Student: The target is a DUF4352 domain-containing protein from Mycobacteriaceae: MRDGKFEFQVLGVERSATKPGIFSPDQAKGEFFIVKLRVTNIGDEARTFFASNQKLMIDGNKYEASNSLGDDSFMEEINPGLGIEAEAVFDIPPGAVPDELVCHDSAFSGGAHLAL

The starting minibinder is: QRRYFDVDAVPALATLRLTGSDEDPDRGRRYAYLFENGRVGIFIEADPDRVAVRAFIRIPNSRRSRVVREAEVRAEEAAAIVDRFLALLARLQ

Tutor: Every structure and binding outcome here is a computational prediction, not a measurement.

Student: The first design carries p.Arg27Glu, p.Asp49Glu, p.Arg50Glu and p.Ala52Val. Binder Arg27 touches target Lys5 and sits near target Arg47, while Arg50 and Ala52 meet target Phe108. How would you describe the predicted impact on binding?

Tutor: Negligible, most likely, so the starting design remains the current lead. Glu27 forms a salt bridge with target Arg47 but approaches target Asp105, and these effects may cancel. Glu50 and Val52 still touch Phe108.

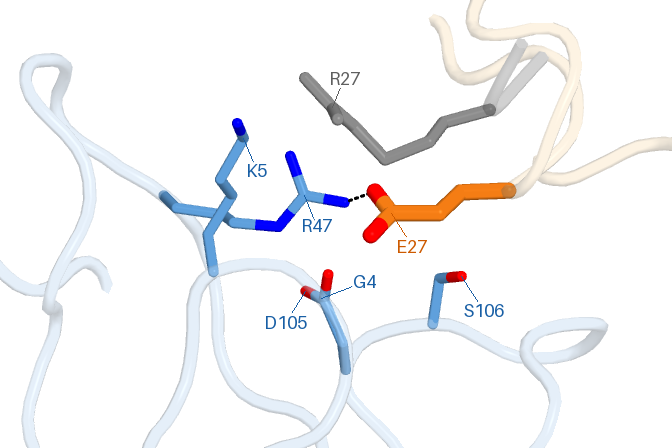
Binder p.Arg27Glu near target Lys5, Arg47 and Asp105, with the old side chain gray, the new one orange and target residues blue. In every panel, a dashed line is a polar contact in that particular model; the text goes by what most predictions agree on, which may be fewer bonds.

Student: Take p.Val10Asn, p.Asp47Thr, p.Val68Leu and p.Ala75Ile. Only Asp47, in a loop, steadily touches the target, at Phe108. True or false: these are predicted to favor binding.

Tutor: False; they are expected to disfavor it strongly, and no reliable complex emerges. The contacts don't explain why, though the binder's own fold might be disturbed.

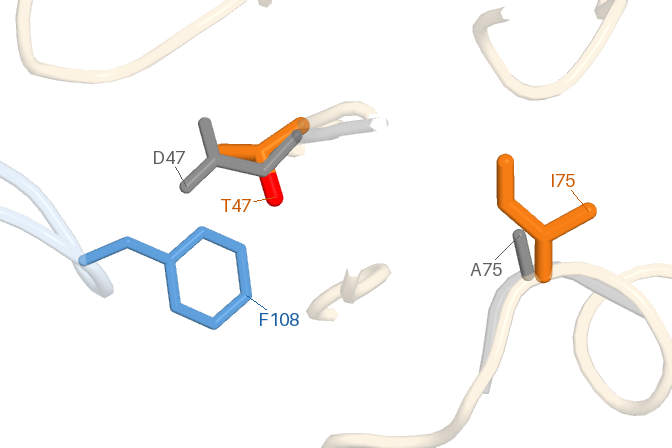
Binder p.Asp47Thr and p.Ala75Ile, overlaid on the lead's pose, with target Phe108.

Student: Consider p.Ile59Asp and p.Val67Ile. Ile59 has no steady target contact; Val67, in the binder's fifth strand, pairs backbones with target Ser73 and touches Phe74 and Met75. Does predicted affinity rise or fall?

Tutor: It falls sharply, leaving the binder's placement uncertain. Isoleucine may crowd the paired strands, or aspartate may unsettle its loop.

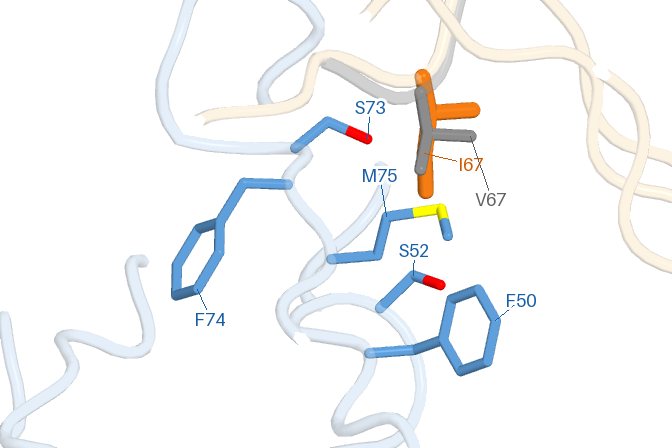
Binder p.Val67Ile, overlaid on the lead's pose, by target Ser73, Phe74 and Met75.

Student: Report the expected outcome of p.Arg30Tyr, p.Glu45Lys, p.Arg54Asp and p.Glu72Arg. Arg30 lies near target Arg47, and Glu72 touches target Phe108. Glu45 hydrogen-bonds to target Ala107's backbone; Arg54 lies against target Phe50 and hydrogen-bonds to Asn53.

Tutor: Likely much impaired, with no dependable arrangement. Three charges reverse at once. Lysine cannot accept a hydrogen bond as glutamate can, and aspartate lacks arginine's reach, so either could contribute.

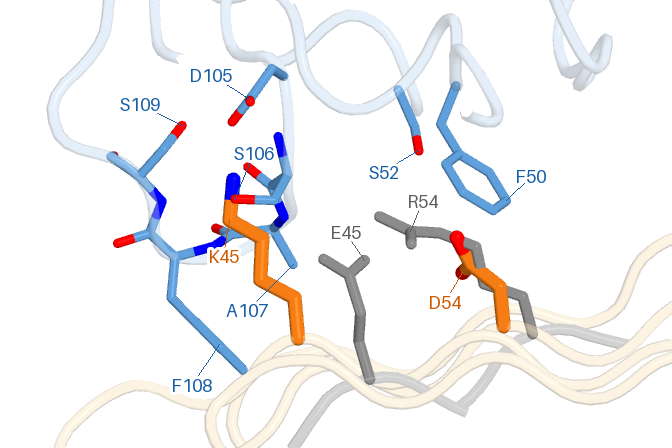
Binder p.Arg54Asp and p.Glu45Lys, overlaid on the lead's pose, near target Phe50 and Ala107.

Student: What do p.Asp22Ser, p.Gly28Gln, p.Ala46Ser and p.Asp47Thr do to the complex's predicted strength? Asp22 sits near target Glu45, Gly28 has no steady partner, Ala46 grazes target Phe108 and Asp47 rests against it.

Tutor: They strengthen it in the model, making this the current lead. Gln28, in the second strand, hydrogen-bonds to target Ser106 and leans on Phe108, which Thr47 also touches. Ser22 removes a like-charge pairing, and binder Asp24 gains a salt bridge with target Arg47. Better coverage and less repulsion plausibly both help.

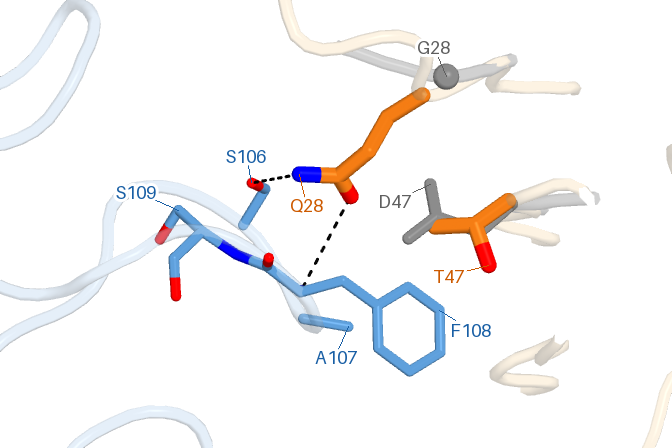
Binder p.Gly28Gln and p.Asp47Thr near target Ser106 and Phe108.

Student: Now p.Glu45Leu, p.Arg54Thr, p.Ser65Trp and p.Glu72His. Glu45, Arg54 and Glu72 meet target Ala107, Phe50 and Phe108 respectively; Ser65 pairs backbones with target Met75. Is binding predicted to be tighter than the current lead's?

Tutor: No; it is modelled as far weaker, without a credible complex. Leucine cannot make Glu45's hydrogen bond, threonine is much shorter than arginine, and tryptophan may obstruct strand pairing.

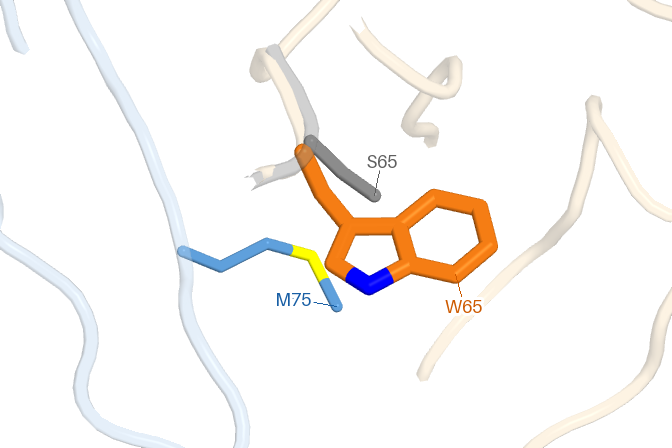
Binder p.Ser65Trp, overlaid on the lead's pose, beside target Met75.

Student: How would you describe the predicted impact of p.Arg50Ser, p.Ala52Ser, p.Arg54Gly and p.Val68Ile? Arg50 and Ala52 touch target Phe108, Arg54 contacts target Phe50, Ser52 and Asn53, and Val68 skims target Leu69.

Tutor: Strongly negative, most likely; the binder finds no convincing position. Its fourth strand probably offers too little surface to the two aromatic rings, and glycine may also loosen that strand.

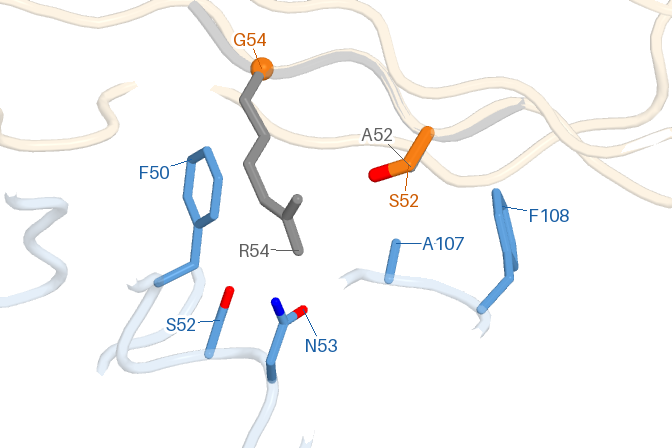
Binder p.Arg54Gly and p.Ala52Ser, overlaid on the lead's pose, near target Phe50 and Phe108.

Student: Take p.Ala32Glu and p.Glu72Val. Ala32 has no steady partner, and Glu72 touches target Phe108. True or false: these are predicted to favor binding.

Tutor: True, and this becomes the current lead, retaining the four earlier mutations. Val72 rests on Phe108, and binder Val67 regains contact with target Phe74. Glu32 sits near like-charged target Glu77, so nonpolar valine against the ring seems the likelier benefit, although neither mutation is tested alone.

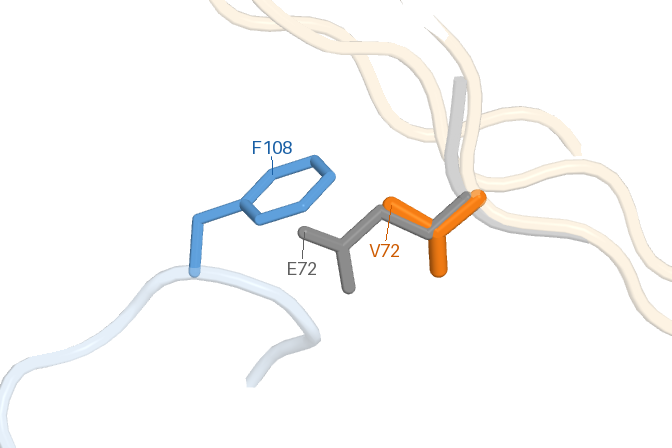
Binder p.Glu72Val beside target Phe108.

Student: Consider p.Arg30Asp, p.Glu32Asp, p.Phe56Ile and p.Glu70Asp. Arg30 and Glu32 neighbor like charges, target Arg47 and Glu77. Phe56 touches target Met75, and Glu70 hydrogen-bonds to target Ser52. Is predicted affinity gained or lost?

Tutor: It is lost. Both like-charge pairings vanish, and Ile56 and Asp70 keep their partners, but Gln28 loses its hydrogen bonds and Val67 leaves target Met75. The smaller side chains may shift the fit.

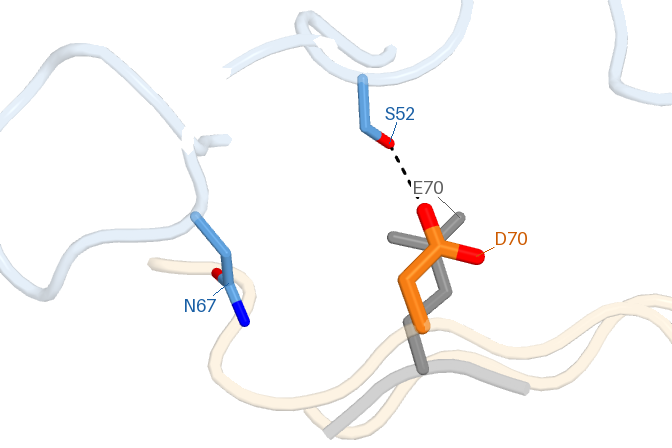
Binder p.Glu70Asp near target Ser52 and Asn67.

Student: Report the expected outcome of p.Phe43Glu, p.Glu45Lys, p.Arg64Gln and p.Arg66Lys. Phe43 covers target Thr48 and Phe50, and Glu45 bonds to target Ala107. Arg64 and Arg66 form salt bridges with target Glu76 and Asp71, respectively.

Tutor: Likely severely impaired, with no trustworthy structure for the pair. Glutamate puts charge on a largely nonpolar patch, glutamine cannot form a salt bridge, and Glu45 is replaced again. Any of these could matter.

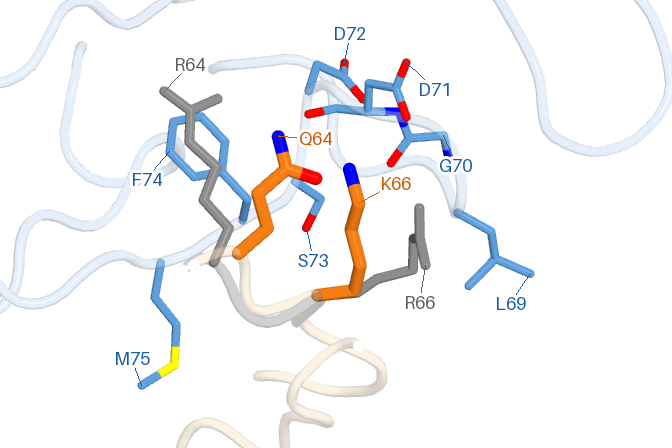
Binder p.Arg66Lys and p.Arg64Gln, overlaid on the lead's pose, near target Asp71 and Phe74.

Student: What are p.Glu32Arg, p.Arg50His, p.Ala52Trp and p.Arg63Ala predicted to do to the complex? Glu32 neighbors target Glu77, Arg50 and Ala52 touch target Phe108, and Arg63 forms a salt bridge with target Glu76.

Tutor: They are expected to weaken it greatly. Ala63 still touches Glu76 but cannot pair charges, and Arg32 now neighbors target Arg47. His50 and Trp52 meet Phe108 while Gln28 loses its target contacts, perhaps because tryptophan's bulk rearranges that corner.

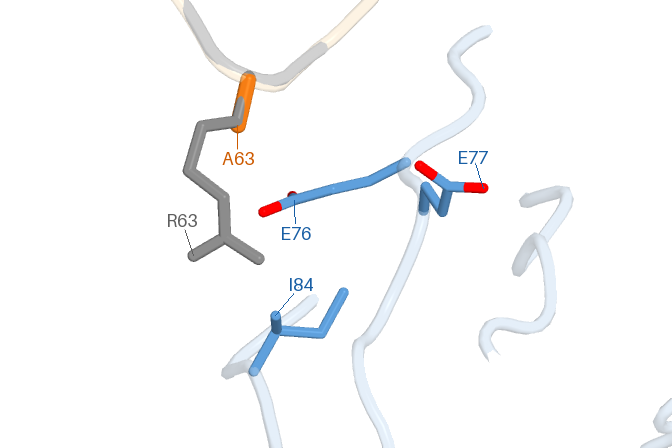
Binder p.Arg63Ala near target Glu76 and Glu77.

Student: Now p.Asp24Trp, p.Gln28Gly, p.Glu45Asp and p.Arg54Leu. Asp24 pairs with target Arg47; the others hydrogen-bond to target Ser106 and Phe108, Ala107, and Asn53, respectively. Is predicted binding tighter?

Tutor: No; it is computed to be much weaker, and the docking is unresolved. Three replacements cannot make the old polar bonds, and aspartate may fall short of Ala107 despite keeping the charge.

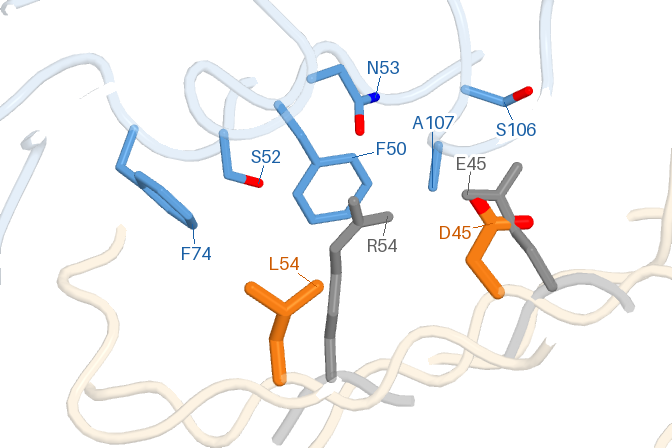
Binder p.Arg54Leu and p.Glu45Asp near target Phe50, Asn53 and Ala107.

Student: How would you describe the predicted impact of p.Ala52Asn and p.Arg66Ile? Ala52 touches target Phe108, and Arg66 pairs with target Asp71.

Tutor: Negligible, most likely, so the current lead stays. Asn52 touches target Ala107 and Phe108, while Ile66 only brushes the target around Leu69 to Phe74. The Asp71 salt bridge appears dispensable, unless Asn52 compensates.

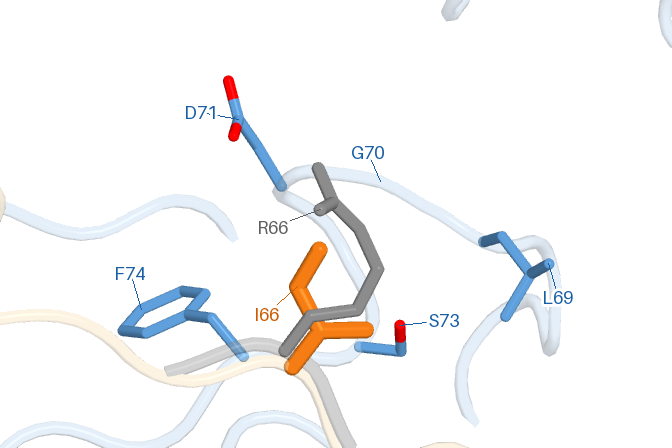
Binder p.Arg66Ile near target Leu69, Asp71 and Phe74.

Student: Take p.Gln1Gly and p.Arg50Glu. Gln1 has no steady partner, and Arg50 touches target Phe108. True or false: these are predicted to favor binding.

Tutor: False; modelled binding is essentially unaffected. Glu50 still lies against the ring, suggesting that this contact uses the side chain's carbon stem, whatever its charge.

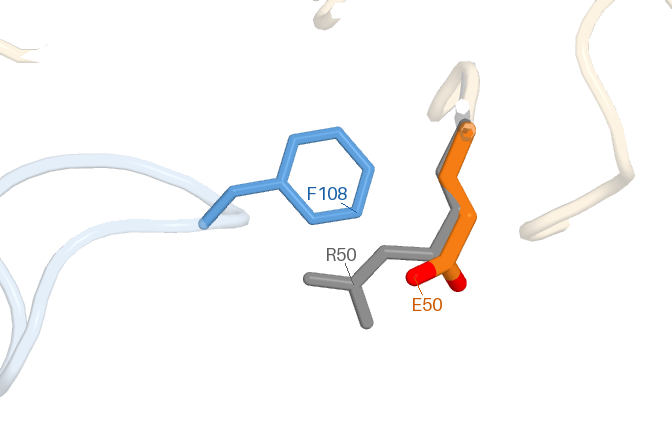
Binder p.Arg50Glu beside target Phe108.

Student: Consider p.Phe43Tyr, p.Arg63Gln, p.Arg66Lys and p.Glu70Ile. Phe43 covers target Thr48 and Phe50, the arginines pair with target Glu76 and Asp71, and Glu70 bonds to target Ser52. Does predicted affinity rise or fall?

Tutor: It falls. Tyr43 keeps its contacts and Lys66 hydrogen-bonds to the backbone of target Leu69 and Gly70, but both salt bridges and the Ser52 bond disappear. Since Arg66 seems replaceable, positions 63 and 70 are likelier causes.

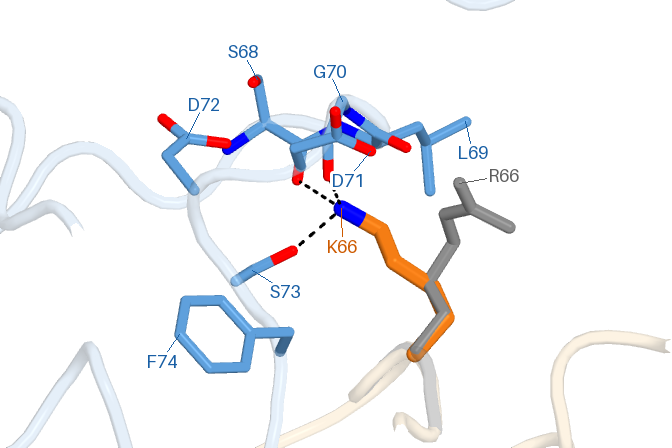
Binder p.Arg66Lys near target Leu69, Gly70 and Asp71.

Student: Report the expected outcome of p.Ser22Asp, p.Gln28Gly, p.Arg30Val and p.Leu88Phe. Gln28 holds target Ser106 and Phe108, Arg30 neighbors target Arg47, and the others have no steady partners.

Tutor: Likely impaired. Gly28 loses its contacts, Asp22 approaches target Glu45, and binder Glu45 packs less against target Ser106 and Ala107. Val30 removes a like-charge pairing and binder Asp26 and Arg27 gain hydrogen bonds, but apparently these don't compensate.

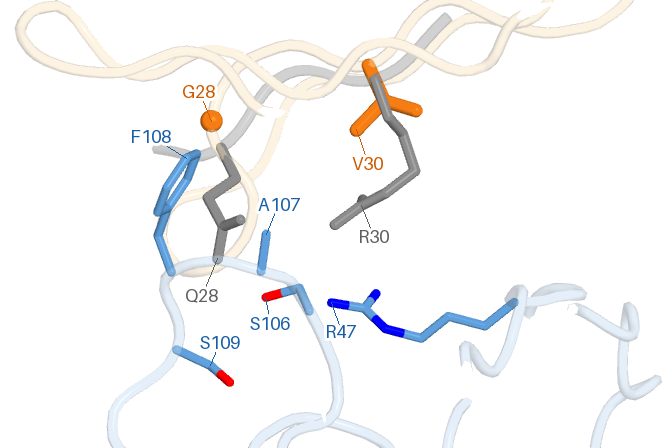
Binder p.Gln28Gly and p.Arg30Val near target Arg47, Ser106 and Phe108.

Student: What are p.Arg30Ile, p.Phe43Tyr, p.Glu45Phe and p.Arg63Trp predicted to do to the complex? The old residues sit by target Arg47, Phe50, Ala107 and Glu76, respectively.

Tutor: They are expected to weaken it drastically, with no well-defined binding mode. Aromatic rings at 45 and 63 can replace neither the Ala107 hydrogen bond nor the Glu76 salt bridge, and may crowd the interface.

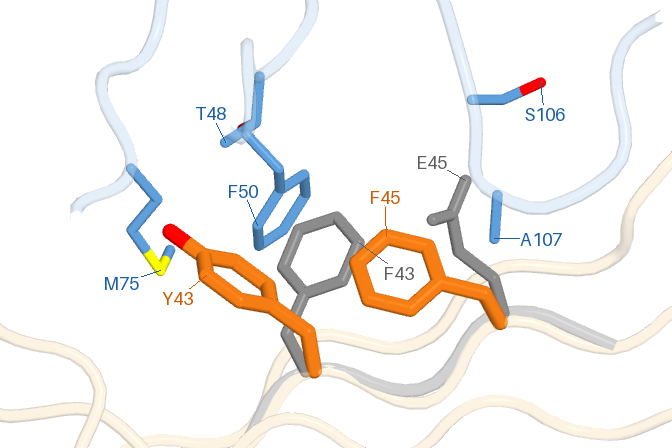
Binder p.Glu45Phe and p.Phe43Tyr, overlaid on the lead's pose, near target Phe50 and Ala107.

Student: Now p.Arg50Leu and p.Val51Thr. Arg50 rests on target Phe108, and Val51 just grazes it. Is predicted binding tighter?

Tutor: No, it is essentially unchanged in the model, and the current lead stays. Both contacts persist, again suggesting that position 50 supplies carbon surface more than charge.

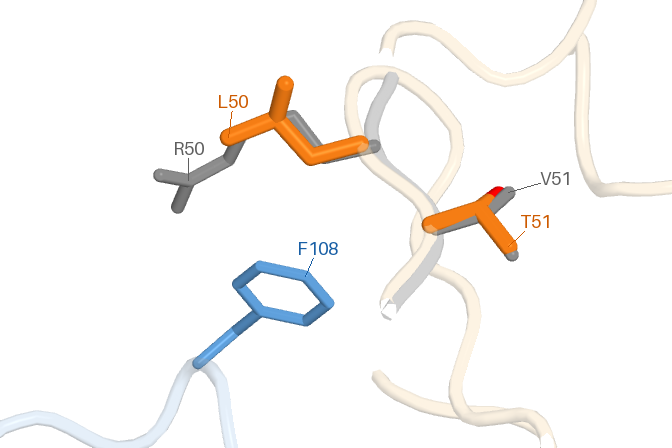
Binder p.Arg50Leu and p.Val51Thr beside target Phe108.

Student: How would you describe the predicted impact of p.Ser22Asp, p.Gln28Gly, p.Thr47Asp and p.Ala52Val? Ser22 has no steady partner; the rest touch target Phe108, and Gln28 also bonds to target Ser106.

Tutor: Negative, most likely. Asp22 takes over the target Arg47 salt bridge from Asp24, and Asp47 and Val52 touch Phe108, but Gly28 makes no steady contact. Losing Gln28 is a plausible cause, though three earlier mutations are reversed together.

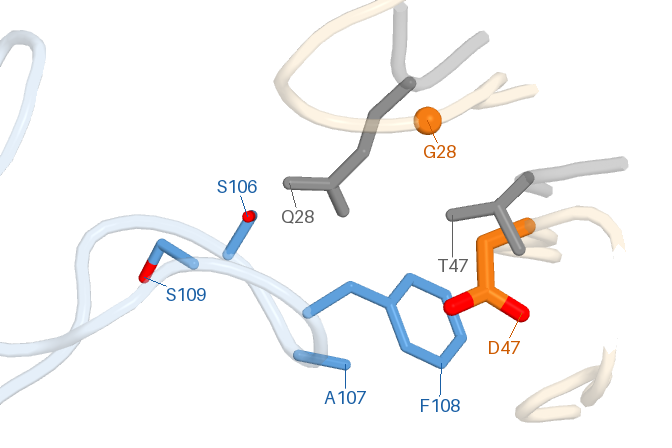
Binder p.Gln28Gly and p.Thr47Asp near target Ser106 and Phe108.

Student: Which design is best overall?

Tutor: The one combining p.Asp22Ser, p.Gly28Gln, p.Ala32Glu, p.Ala46Ser, p.Asp47Thr and p.Glu72Val. It has a confidently modelled interface and is predicted to bind better than the start: QRRYFDVDAVPALATLRLTGSSEDPDRQRRYEYLFENGRVGIFIESTPDRVAVRAFIRIPNSRRSRVVREAVVRAEEAAAIVDRFLALLARLQ

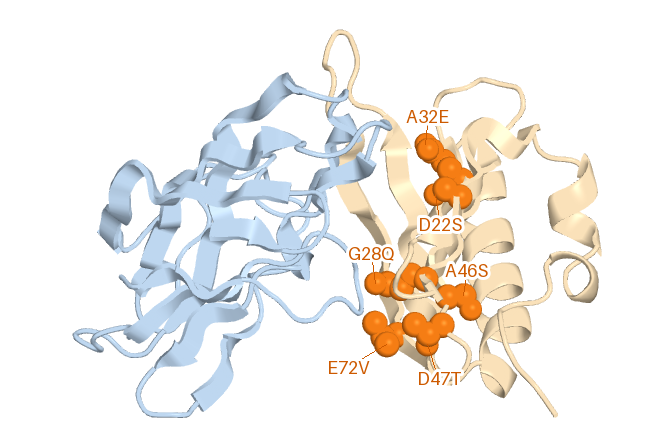
The final complex, with the target pale blue, the binder pale orange and side chains that differ from the start as orange spheres.

Student: What does this target want from a binder?

Tutor: The predictions favor a strand that pairs with target Ser73 and Met75 through compact binder residues, Ser65 and Val67, with Phe43 and Phe56 covering target Phe50 and Met75. Around target Phe108, they favor Gln28's hydrogen bonds and modest, uncharged side chains such as Thr47, Ala52 and Val72. Position 50 accepts arginine, glutamate or leucine.

They also favor keeping the binder's long polar side chains: Glu45 for target Ala107's backbone, Arg54 for target Phe50 and Asn53, Glu70 for target Ser52, and Arg63 and Arg64 for target Glu76. Every design replacing Glu45 or Arg54 is predicted to fare far worse, whereas Arg66 looks replaceable.

The models argue against glycine at 28, tryptophan at 52 or 65, and charge at 43. Because mutations always come in groups, these preferences for individual positions remain inferences.